Engineer: A methionine at the very tip of the target chain lies in the site we are discussing. The target is the addiction module toxin RelE, and the binder is a nanobody.

Target sequence: MQVIFDDRGCKSFFKKYNRQKKIIKDLIEKAIVKEVTTGMTKIKLASRKRIKGQKIYEFRLNLGTIGSARIAFSVFKDQATIYFISKDIEKASFSKAFEKILR

Starting nanobody: QVQLVETGGGLVQPGGSLKLSCAASGSVSGITFMGWYRQAPGKQRELVATMTSTGSIFSEDSVKGRFTISRDNAKNTVYLQMNSLKPEDTAVYYCNAVPTERGVPAYWGQGTQVTVSS

Computed backbone of the complex, before any changes:
């Protein structure tokens, strides 16, 4: 699966965690492949808005030594686009920050 | 509806090999991923390997180099060649097939037992 990071929502996170970008990308790919192959029944919508007609999902994941984070993403065929990534693991504040980026 | 029929499980000695097959039938035209999960007793089900209809592969690190996933799109069949089997590979192996359409649940086989024991 290809994992692509959208600069608007991801650039500042990777400015802080640049040294770990390869590991983070690998962990995100593993988590998304697992969710996609189980039918994405355990994840929630990140927003009521769609991007390019696609629903945007969010979930919390463990990024190893960095700890937990949340991502907002979509999947189309075998490509995942990460629209937002944040260490703010509280869903309400994560969703509010994501909605601000979409504006 | 899609039905998944798994074959090829069994008992093997450590270092042995098995080839699992999973044939999909029914309304198969909208399947994006086909692959294998496994579940050992007392453990959570884990992804082993999966493959898209375009040939993209994802495999769990613990099986890379030992297990090879392949797909015959004309037969709607996915295979798992398992080499250098270890006792840790003992599990029920489940085939799954994931629709392209969002909101449609993945299809699952009933599972086939693989036991690696001397």
């Amino acid at each position: 699966m290809q994992v692509i990071f959208d600069d608007r929502g991801c650039k500042s996170f990777f400015k802080k965690y640049n040294r770990q970008k390869k590991i983070i990308k690998d962990l995100i790919e593993k988590a998304i492949v697992k969710e996609v192959t189980t039918g994405m029944t355990k994840i929630k919508l990140a927003s009521r808005k769609r991007i390019k007609g696609q629903k945007i999902y969010e979930f919390r994941l463990n990024l190893g030594t960095i700890g937990s984070a949340r991502i907002a993403f979509s999947v189309f065929k075998d490509q995942a686009t990460i629209y937002f990534i944040s260490k703010d693991i509280e869903k309400a504040s994560f969703s509010k920050a994501f909605e601000k980026i979409l504006r | 509806q899609v039905q998944l029929v798994e074959t090829g499980g069994g008992l093997v000695q450590p270092g042995g090999s098995l080839k699992l097959s999973c044939a999909a039938s029914g309304s198969v035209s909208g399947i994006t991923f086909m692959g294998w999960y496994r579940q050992a007793p007392g453990k959570q089900r884990e992804l082993v390997a999966t493959m898209t209809s375009t040939g993209s592969i994802f495999s769990e690190d613990s099986v890379k180099g030992r297990f090879t996933i392949s797909r015959d799109n004309a037969k709607n069949t996915v295979y798992l060649q398992m080499n250098s089997l270890k006792p840790e590979d003992t599990a029920v192996y489940y085939c799954n097939a994931v629709p392209t359409e969002r909101g449609v649940p993945a299809y699952w086989g009933q599972g086939t037992q693989v036991t690696v024991s001397s």

What lies around that methionine?

Analyst: Numbering each chain sequentially, with no antibody scheme, it is the target's Met1. The site also includes a helical stretch from Glu29 to Thr38, Gly39 and Met40 in a loop, and a strand running from Val75 into a loop at Lys77 and Asp78. All structures and effects here come from comparing computed models, and none is measured. Each step is judged against the incumbent, the best design so far.

Engineer: We begin with T50S/F58I in CDR2. The starting design has no reliable placement on the target, so the old residues have no assignable contacts. Is this variant predicted to bind more tightly?

Analyst: No, predicted binding is weaker. Its placement is also uncertain, so contacts cannot explain the loss, and both changes are dropped.

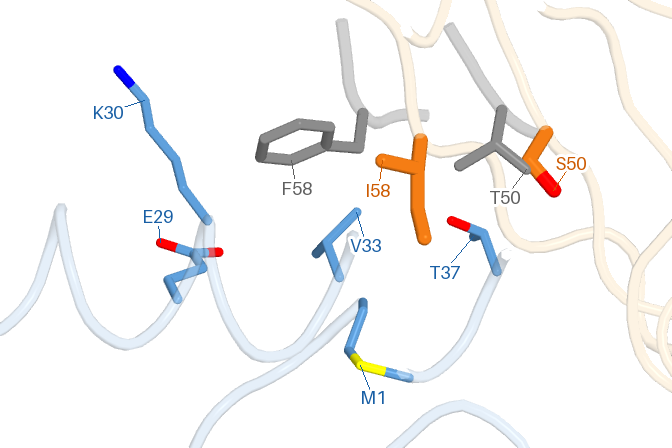
T50S/F58I near the target's Met1, Glu29, Lys30, Val33 and Thr37, with old side chains gray, new ones orange and target residues blue. In every panel, a dashed line is a polar contact in that particular model; only those that persist from model to model count as bonds in the text.

Engineer: What is the expected outcome of T54S, at another CDR2 residue without known contacts?

Analyst: Probably unchanged binding. Ser54 is modelled with a hydrogen bond to the target's Asp78, but that brings no clear gain, and the starting design stays.

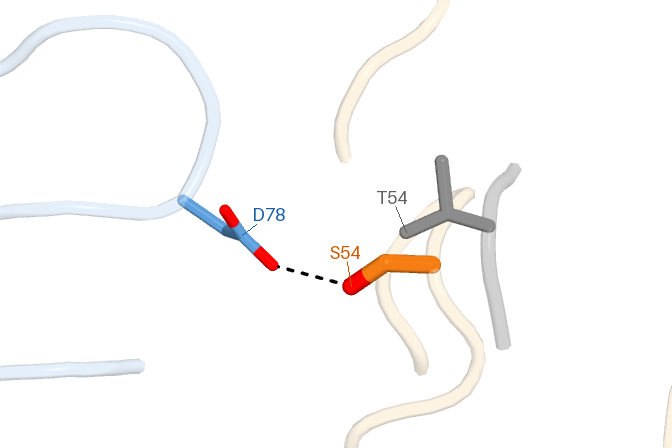
T54S beside the target's Asp78.

Engineer: How does R102S/A106M in CDR3 alter the interaction? Neither old residue has an established partner.

Analyst: The predicted interaction is diminished. The variant removes a positive charge and adds bulk, but with no settled pose I cannot blame either.

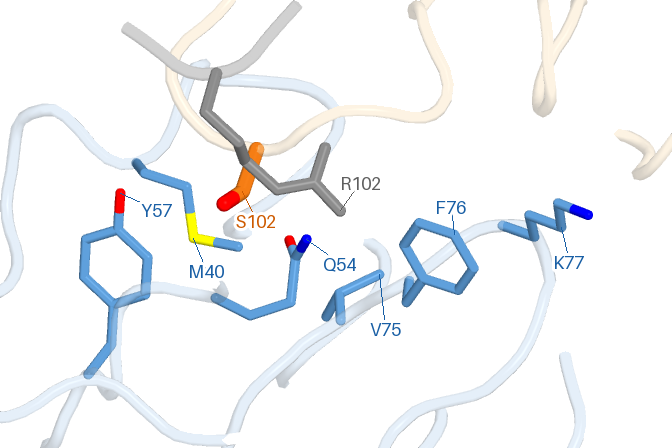
R102S near the target's Met40, Val75, Phe76 and Lys77.

Engineer: Does A106Q hurt binding? The binder's Ala106 still has no assigned contact.

Analyst: Yes, it is predicted to hurt. The model cannot place this variant reliably either, so the cause is open.

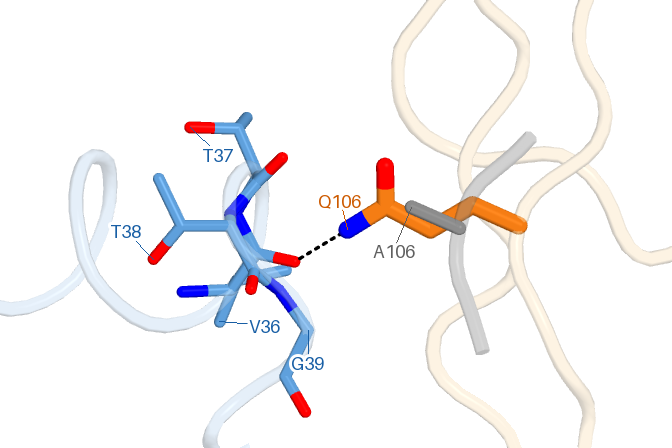
A106Q near the target's Val36, Thr37, Thr38 and Gly39.

Engineer: I31N/S56T changes CDR1 and CDR2, again where contacts are unknown. Should it bind more tightly?

Analyst: No, the computed binding is weaker. No dependable pose emerges to explain why, and we keep the starting design.

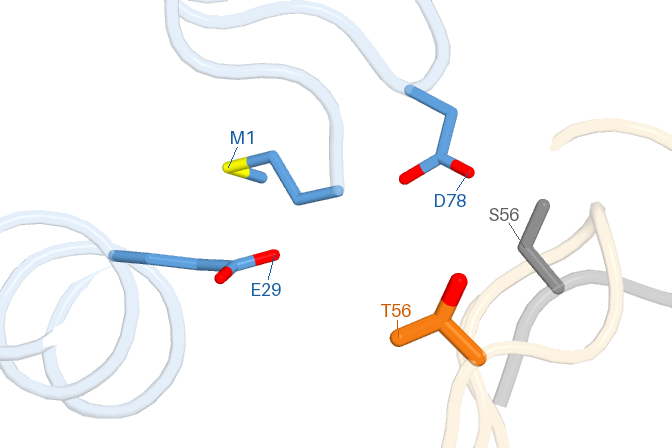
S56T near the target's Met1, Glu29 and Asp78.

Engineer: What do you expect from T52S in CDR2, where the threonine has no defined partner?

Analyst: Probably improved binding. The model now settles on a pose, with Ser52 lying against the target's Asp78 and hydrogen bonding to it. Losing the methyl group may let the hydroxyl approach the carboxylate more easily. This becomes the incumbent.

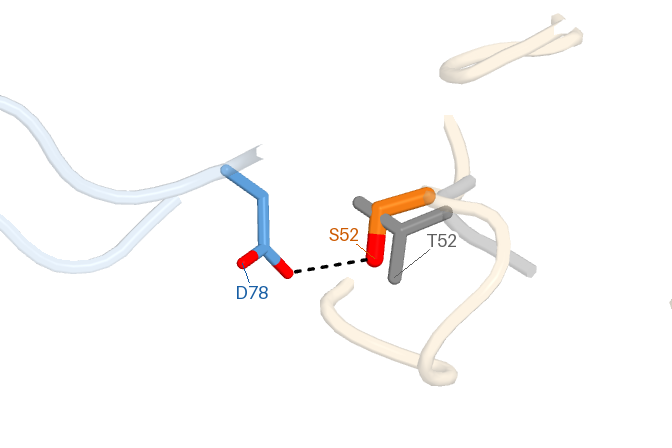
T52S beside the target's Asp78.

Engineer: The binder's Asn96, at the base of CDR3, hydrogen bonds to the backbone of the target's Thr37. What does N96P do to the interaction?

Analyst: It is greatly diminished in the prediction, and the pose becomes unreliable. Proline cannot supply that hydrogen bond and may also distort the strand leading into CDR3. Asn96 stays.

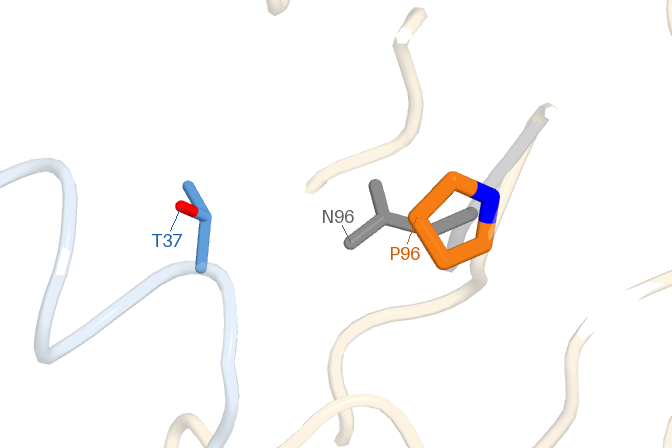
N96P laid onto the earlier design's pose, beside the target's Thr37.

Engineer: A106Q comes up on this incumbent too, where Ala106 rests against the target's Thr38. Does it hurt?

Analyst: Yes, predicted binding falls sharply, and the model loses its clear placement. Both longer side chains tried here appear in weaker designs, which suggests there is little room beside Thr38.

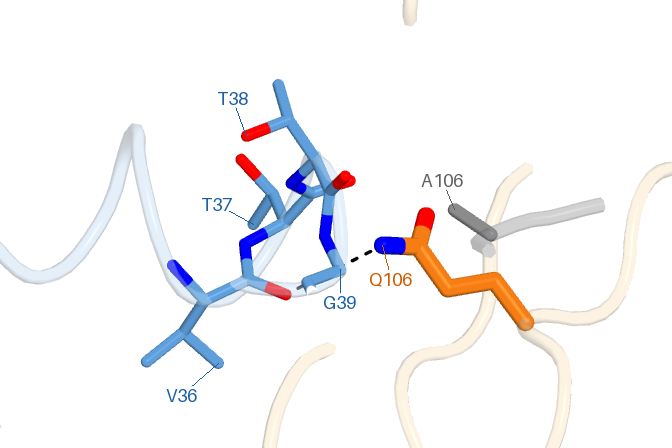
A106Q against the target's Thr38, with Val36, Thr37 and Gly39 nearby.

Engineer: The binder's Phe58 lies against Lys30 and Val33 on the target helix. Does F58G give tighter predicted binding?

Analyst: No, it is far weaker, with no trustworthy pose. Glycine probably leaves that patch of helix uncovered and may loosen the binder's own backbone.

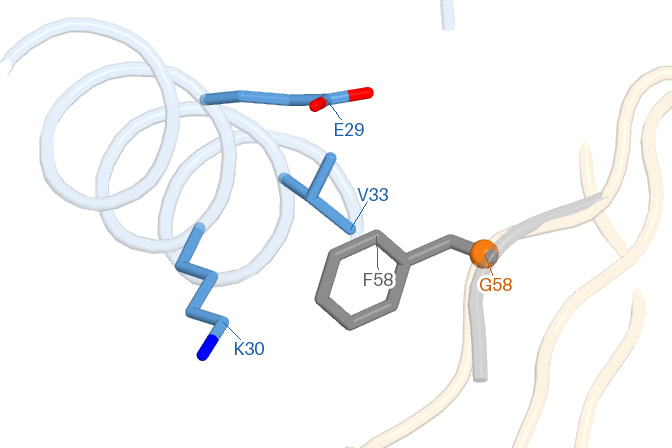
F58G laid onto the earlier design's pose, near the target's Glu29, Lys30 and Val33.

Engineer: Val98 in CDR3 touches the target's Thr37. What is the expected outcome of V98A?

Analyst: Probably much improved binding. Ala98 still touches Thr37, while the interface shifts around it. The binder's Thr32 now meets the target's Lys77 and Asp78, and its Thr100 reaches Val36. The binder gives up Thr50's contact with Thr37, Asp61's salt bridge to Lys30 and Gly103's backbone hydrogen bond to Gly39. The smaller side chain plausibly lets the loops seat better. V98A is carried forward.

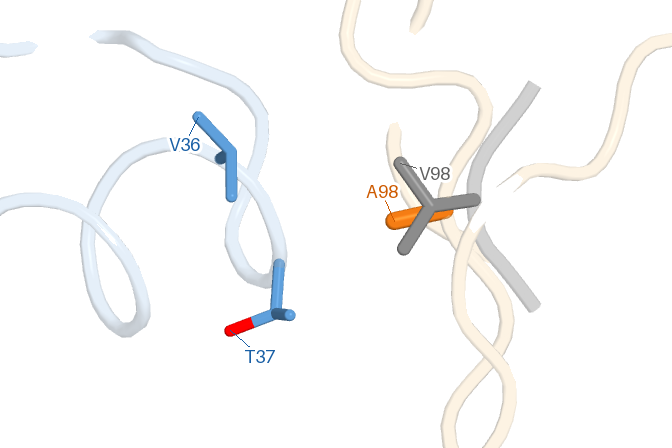
V98A beside the target's Val36 and Thr37.

Engineer: Also in CDR3, Pro99 has no stable contact and Glu101 only grazes the target's Met40. How does P99A/E101R alter the interaction?

Analyst: The modelled interaction is enhanced. Ala99 just brushes the target's Val36 and Arg101 only grazes Met40, but the binder's Thr100 between them gains contact with Lys77. Removing proline may free the loop to adjust, though I cannot separate that from the charge reversal. Both changes join the incumbent.

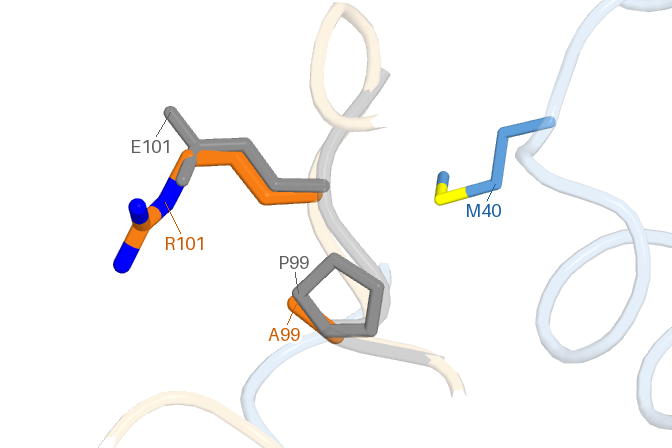
P99A/E101R near the target's Met40.

Engineer: The binder's Thr54 hydrogen bonds to the target's Asp78, and its Phe58 covers Glu29, Lys30 and Val33. Does T54S/F58Y hurt?

Analyst: No, predicted binding is essentially unchanged. Ser54 keeps the hydrogen bond and Tyr58 covers the same three residues, consistent with two conservative swaps. Neither is kept from this step.

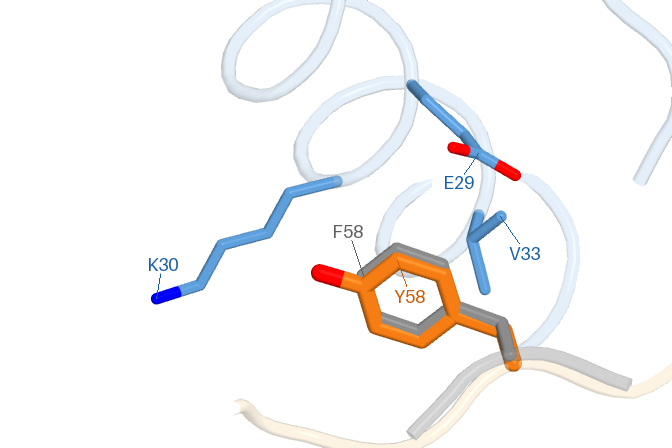
F58Y against the target's Glu29, Lys30 and Val33.

Engineer: F58Y/P105I changes that same phenylalanine on the helix, along with a CDR3 proline that makes no lasting target contact. Is binding expected to be tighter?

Analyst: Yes, the prediction is tighter binding. Tyr58 lies against the target's Glu29 and Val33, and hydrogen bonds to Glu29 and the backbone of Met1. The binder's Phe33 trades Asp78 for Val33, its Tyr37 meets Thr37, and its Thr54 replaces Ser52 in nestling against Asp78. Its Glu60 loses a salt bridge to Lys30. Ile105 makes no lasting contact but might reshape CDR3. Since tyrosine brought no gain in the previous pairing, it cannot take sole credit. Both changes are kept.

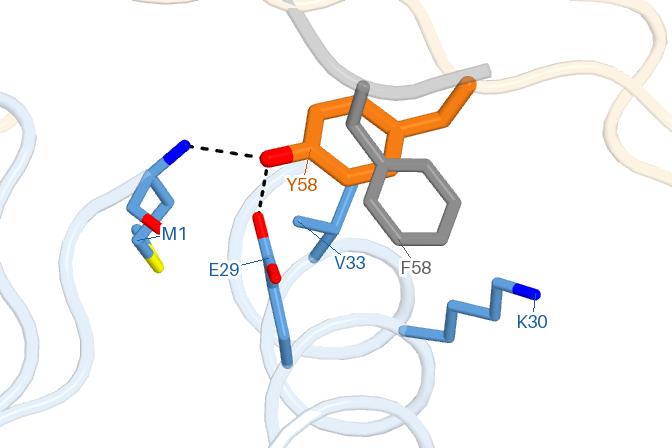
F58Y among the target's Met1, Glu29, Lys30 and Val33.

Engineer: What should we expect from Y58N, given that tyrosine's two hydrogen bonds and its contact with the helix?

Analyst: Probably unchanged binding. Asn58 touches only the target's Val33. The binder's Ser52 again displaces Thr54 against Asp78, while its Phe33 leaves Val33 and its Leu47 leaves Lys34. Tyrosine's hydrogen bonds therefore seem dispensable, although the incumbent keeps Tyr58.

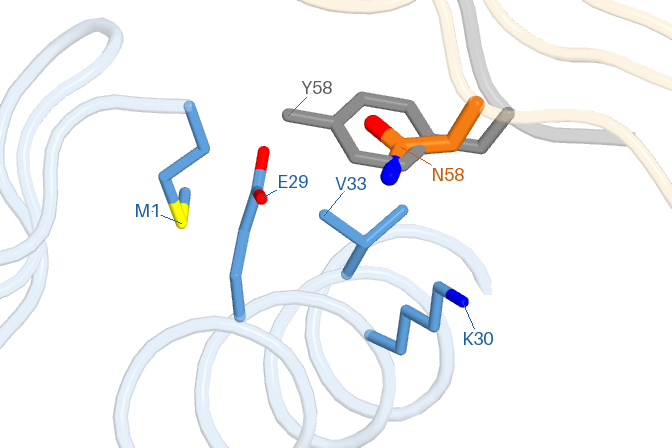
Y58N near the target's Met1, Glu29, Lys30 and Val33.

Engineer: The binder's Phe33 in CDR1 spans the target's Met1, Val33, Val36 and Thr37, and Tyr58 sits as before. What does F33I/Y58F do to the interaction?

Analyst: The computed interaction is diminished. Ile33 reaches only Met1, and Phe58 rests on Lys30 and Val33 without hydrogen bonds. The binder's Thr32 leaves Asp78 and its Thr50 leaves Thr37, and a few gains elsewhere, including Glu60's salt bridge to Lys30, do not compensate. As position 58 tolerates asparagine, I suspect the lost ring at 33, though this pair cannot prove it.

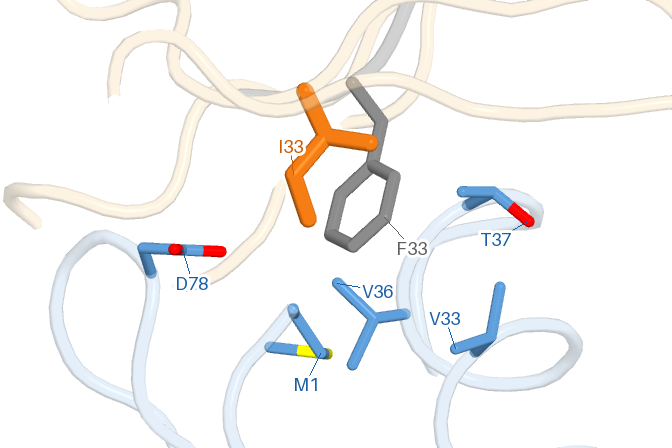
F33I near the target's Met1, Val33, Val36, Thr37 and Asp78.

Engineer: The binder's Thr100 contacts the target's Val75 and Lys77, and bonds to the Lys77 backbone through both its own backbone and its side chain. Arg101 now leans on Lys77 despite their like charges. Does T100E/R101Q hurt?

Analyst: Yes, it hurts in the model. Glu100 merely skims Val75, Phe76 and Lys77, Gln101 has no stable contact, and the binder's Thr32 leaves Asp78. Glutamate near lysine sounds attractive, but both hydrogen bonds vanish. Threonine's short reach probably suits this close approach to the target backbone. Neither change is adopted.

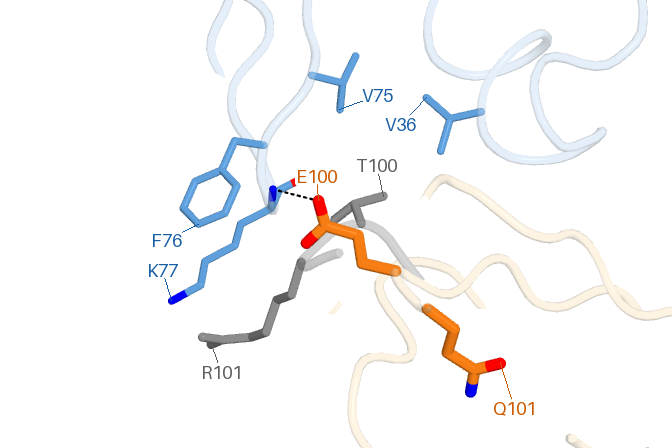
T100E/R101Q near the target's Val36, Val75, Phe76 and Lys77.

Engineer: Y58M/R101W replaces the tyrosine bonded to the target's Met1 and Glu29, and the arginine against Lys77. Is it predicted to bind more tightly?

Analyst: No, predicted binding is essentially unchanged. Met58 covers Glu29, Lys30 and Val33, Trp101 lies against Lys77, and the binder's Thr54 loses its close fit to Asp78. Unless the effects cancel, covering these surfaces seems to matter more than hydrogen bonding or charge. The incumbent stands.

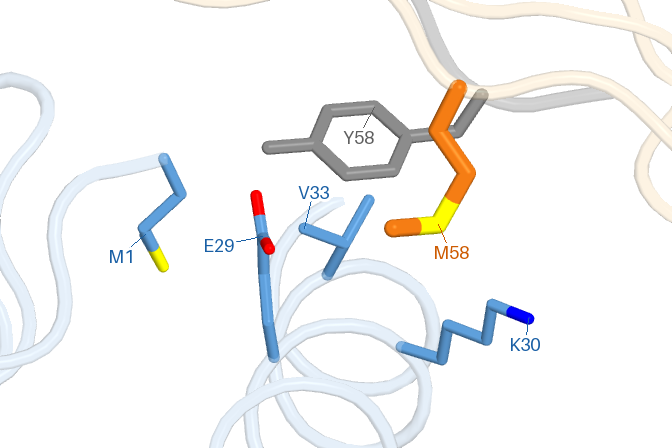
Y58M near the target's Met1, Glu29, Lys30 and Val33.

Engineer: The binder's Phe33 still spans its four partners, and Val104 in CDR3 sits among the target's Val36, Gly39, Met40 and Val75. What is the expected outcome of F33W/V104M?

Analyst: Probably greatly diminished binding. Both new residues lose Val36 while keeping their other partners. The binder's Tyr37, Thr54 and Thr100 lose packing against Thr37, Asp78 and Val75, respectively, although its Ser56 gains a hydrogen bond to Asp78 and its Ala98 touches Thr37. The added bulk may push the binder off a snug fit, and either change could be responsible.

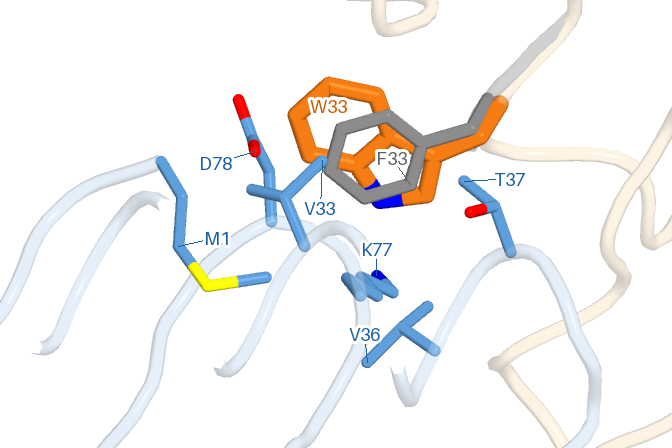
F33W near the target's Met1, Val33, Val36, Thr37, Lys77 and Asp78.

Engineer: Which design is best overall?

Analyst: The one carrying T52S/F58Y/V98A/P99A/E101R/P105I. It has a confidently modelled interface and far better predicted binding than the start.

Final sequence: QVQLVETGGGLVQPGGSLKLSCAASGSVSGITFMGWYRQAPGKQRELVATMSSTGSIYSEDSVKGRFTISRDNAKNTVYLQMNSLKPEDTAVYYCNAAATRRGVIAYWGQGTQVTVSS

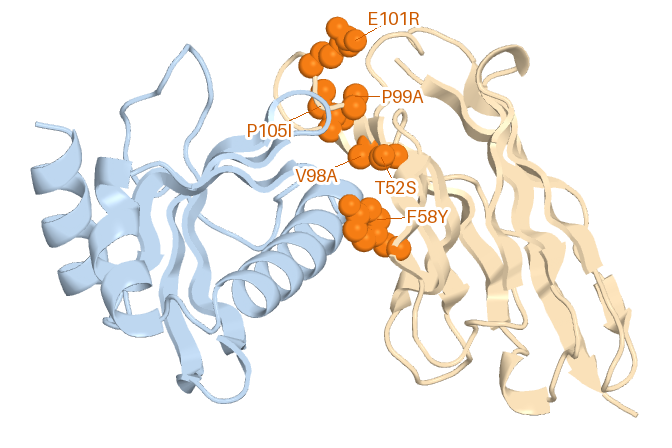
The whole final complex, with the target pale blue, the binder pale orange and side chains that differ from the start as orange spheres.

Engineer: What does this target want from a binder?

Analyst: The predictions favor a close fit around the target's Val36, Thr37 and Thr38. On the binder, that means small residues at 98 and 106, Asn96 bonding to the Thr37 backbone, and probably Phe33 and Val104 at their present sizes. The framework helps, with Tyr37 hydrogen bonding to Thr37, Trp108 against Thr38, and Leu47 and Glu60 at Lys34.

They also favor short hydroxyl side chains by the target's Lys77 and Asp78: Ser52 and a threonine or serine at 54 for the carboxylate, and Thr100 for the lysine's backbone. Binder position 58 needs a side chain that reaches the target's Val33, with tyrosine, asparagine and methionine all appearing in comparable designs. Position 101 appears to accept arginine or tryptophan against Lys77.

The predictions argue against proline at 96, glycine at 58 and a long side chain at 106. On the weaker evidence of paired changes, they also discourage resizing 33, enlarging 104 or putting glutamate at 100.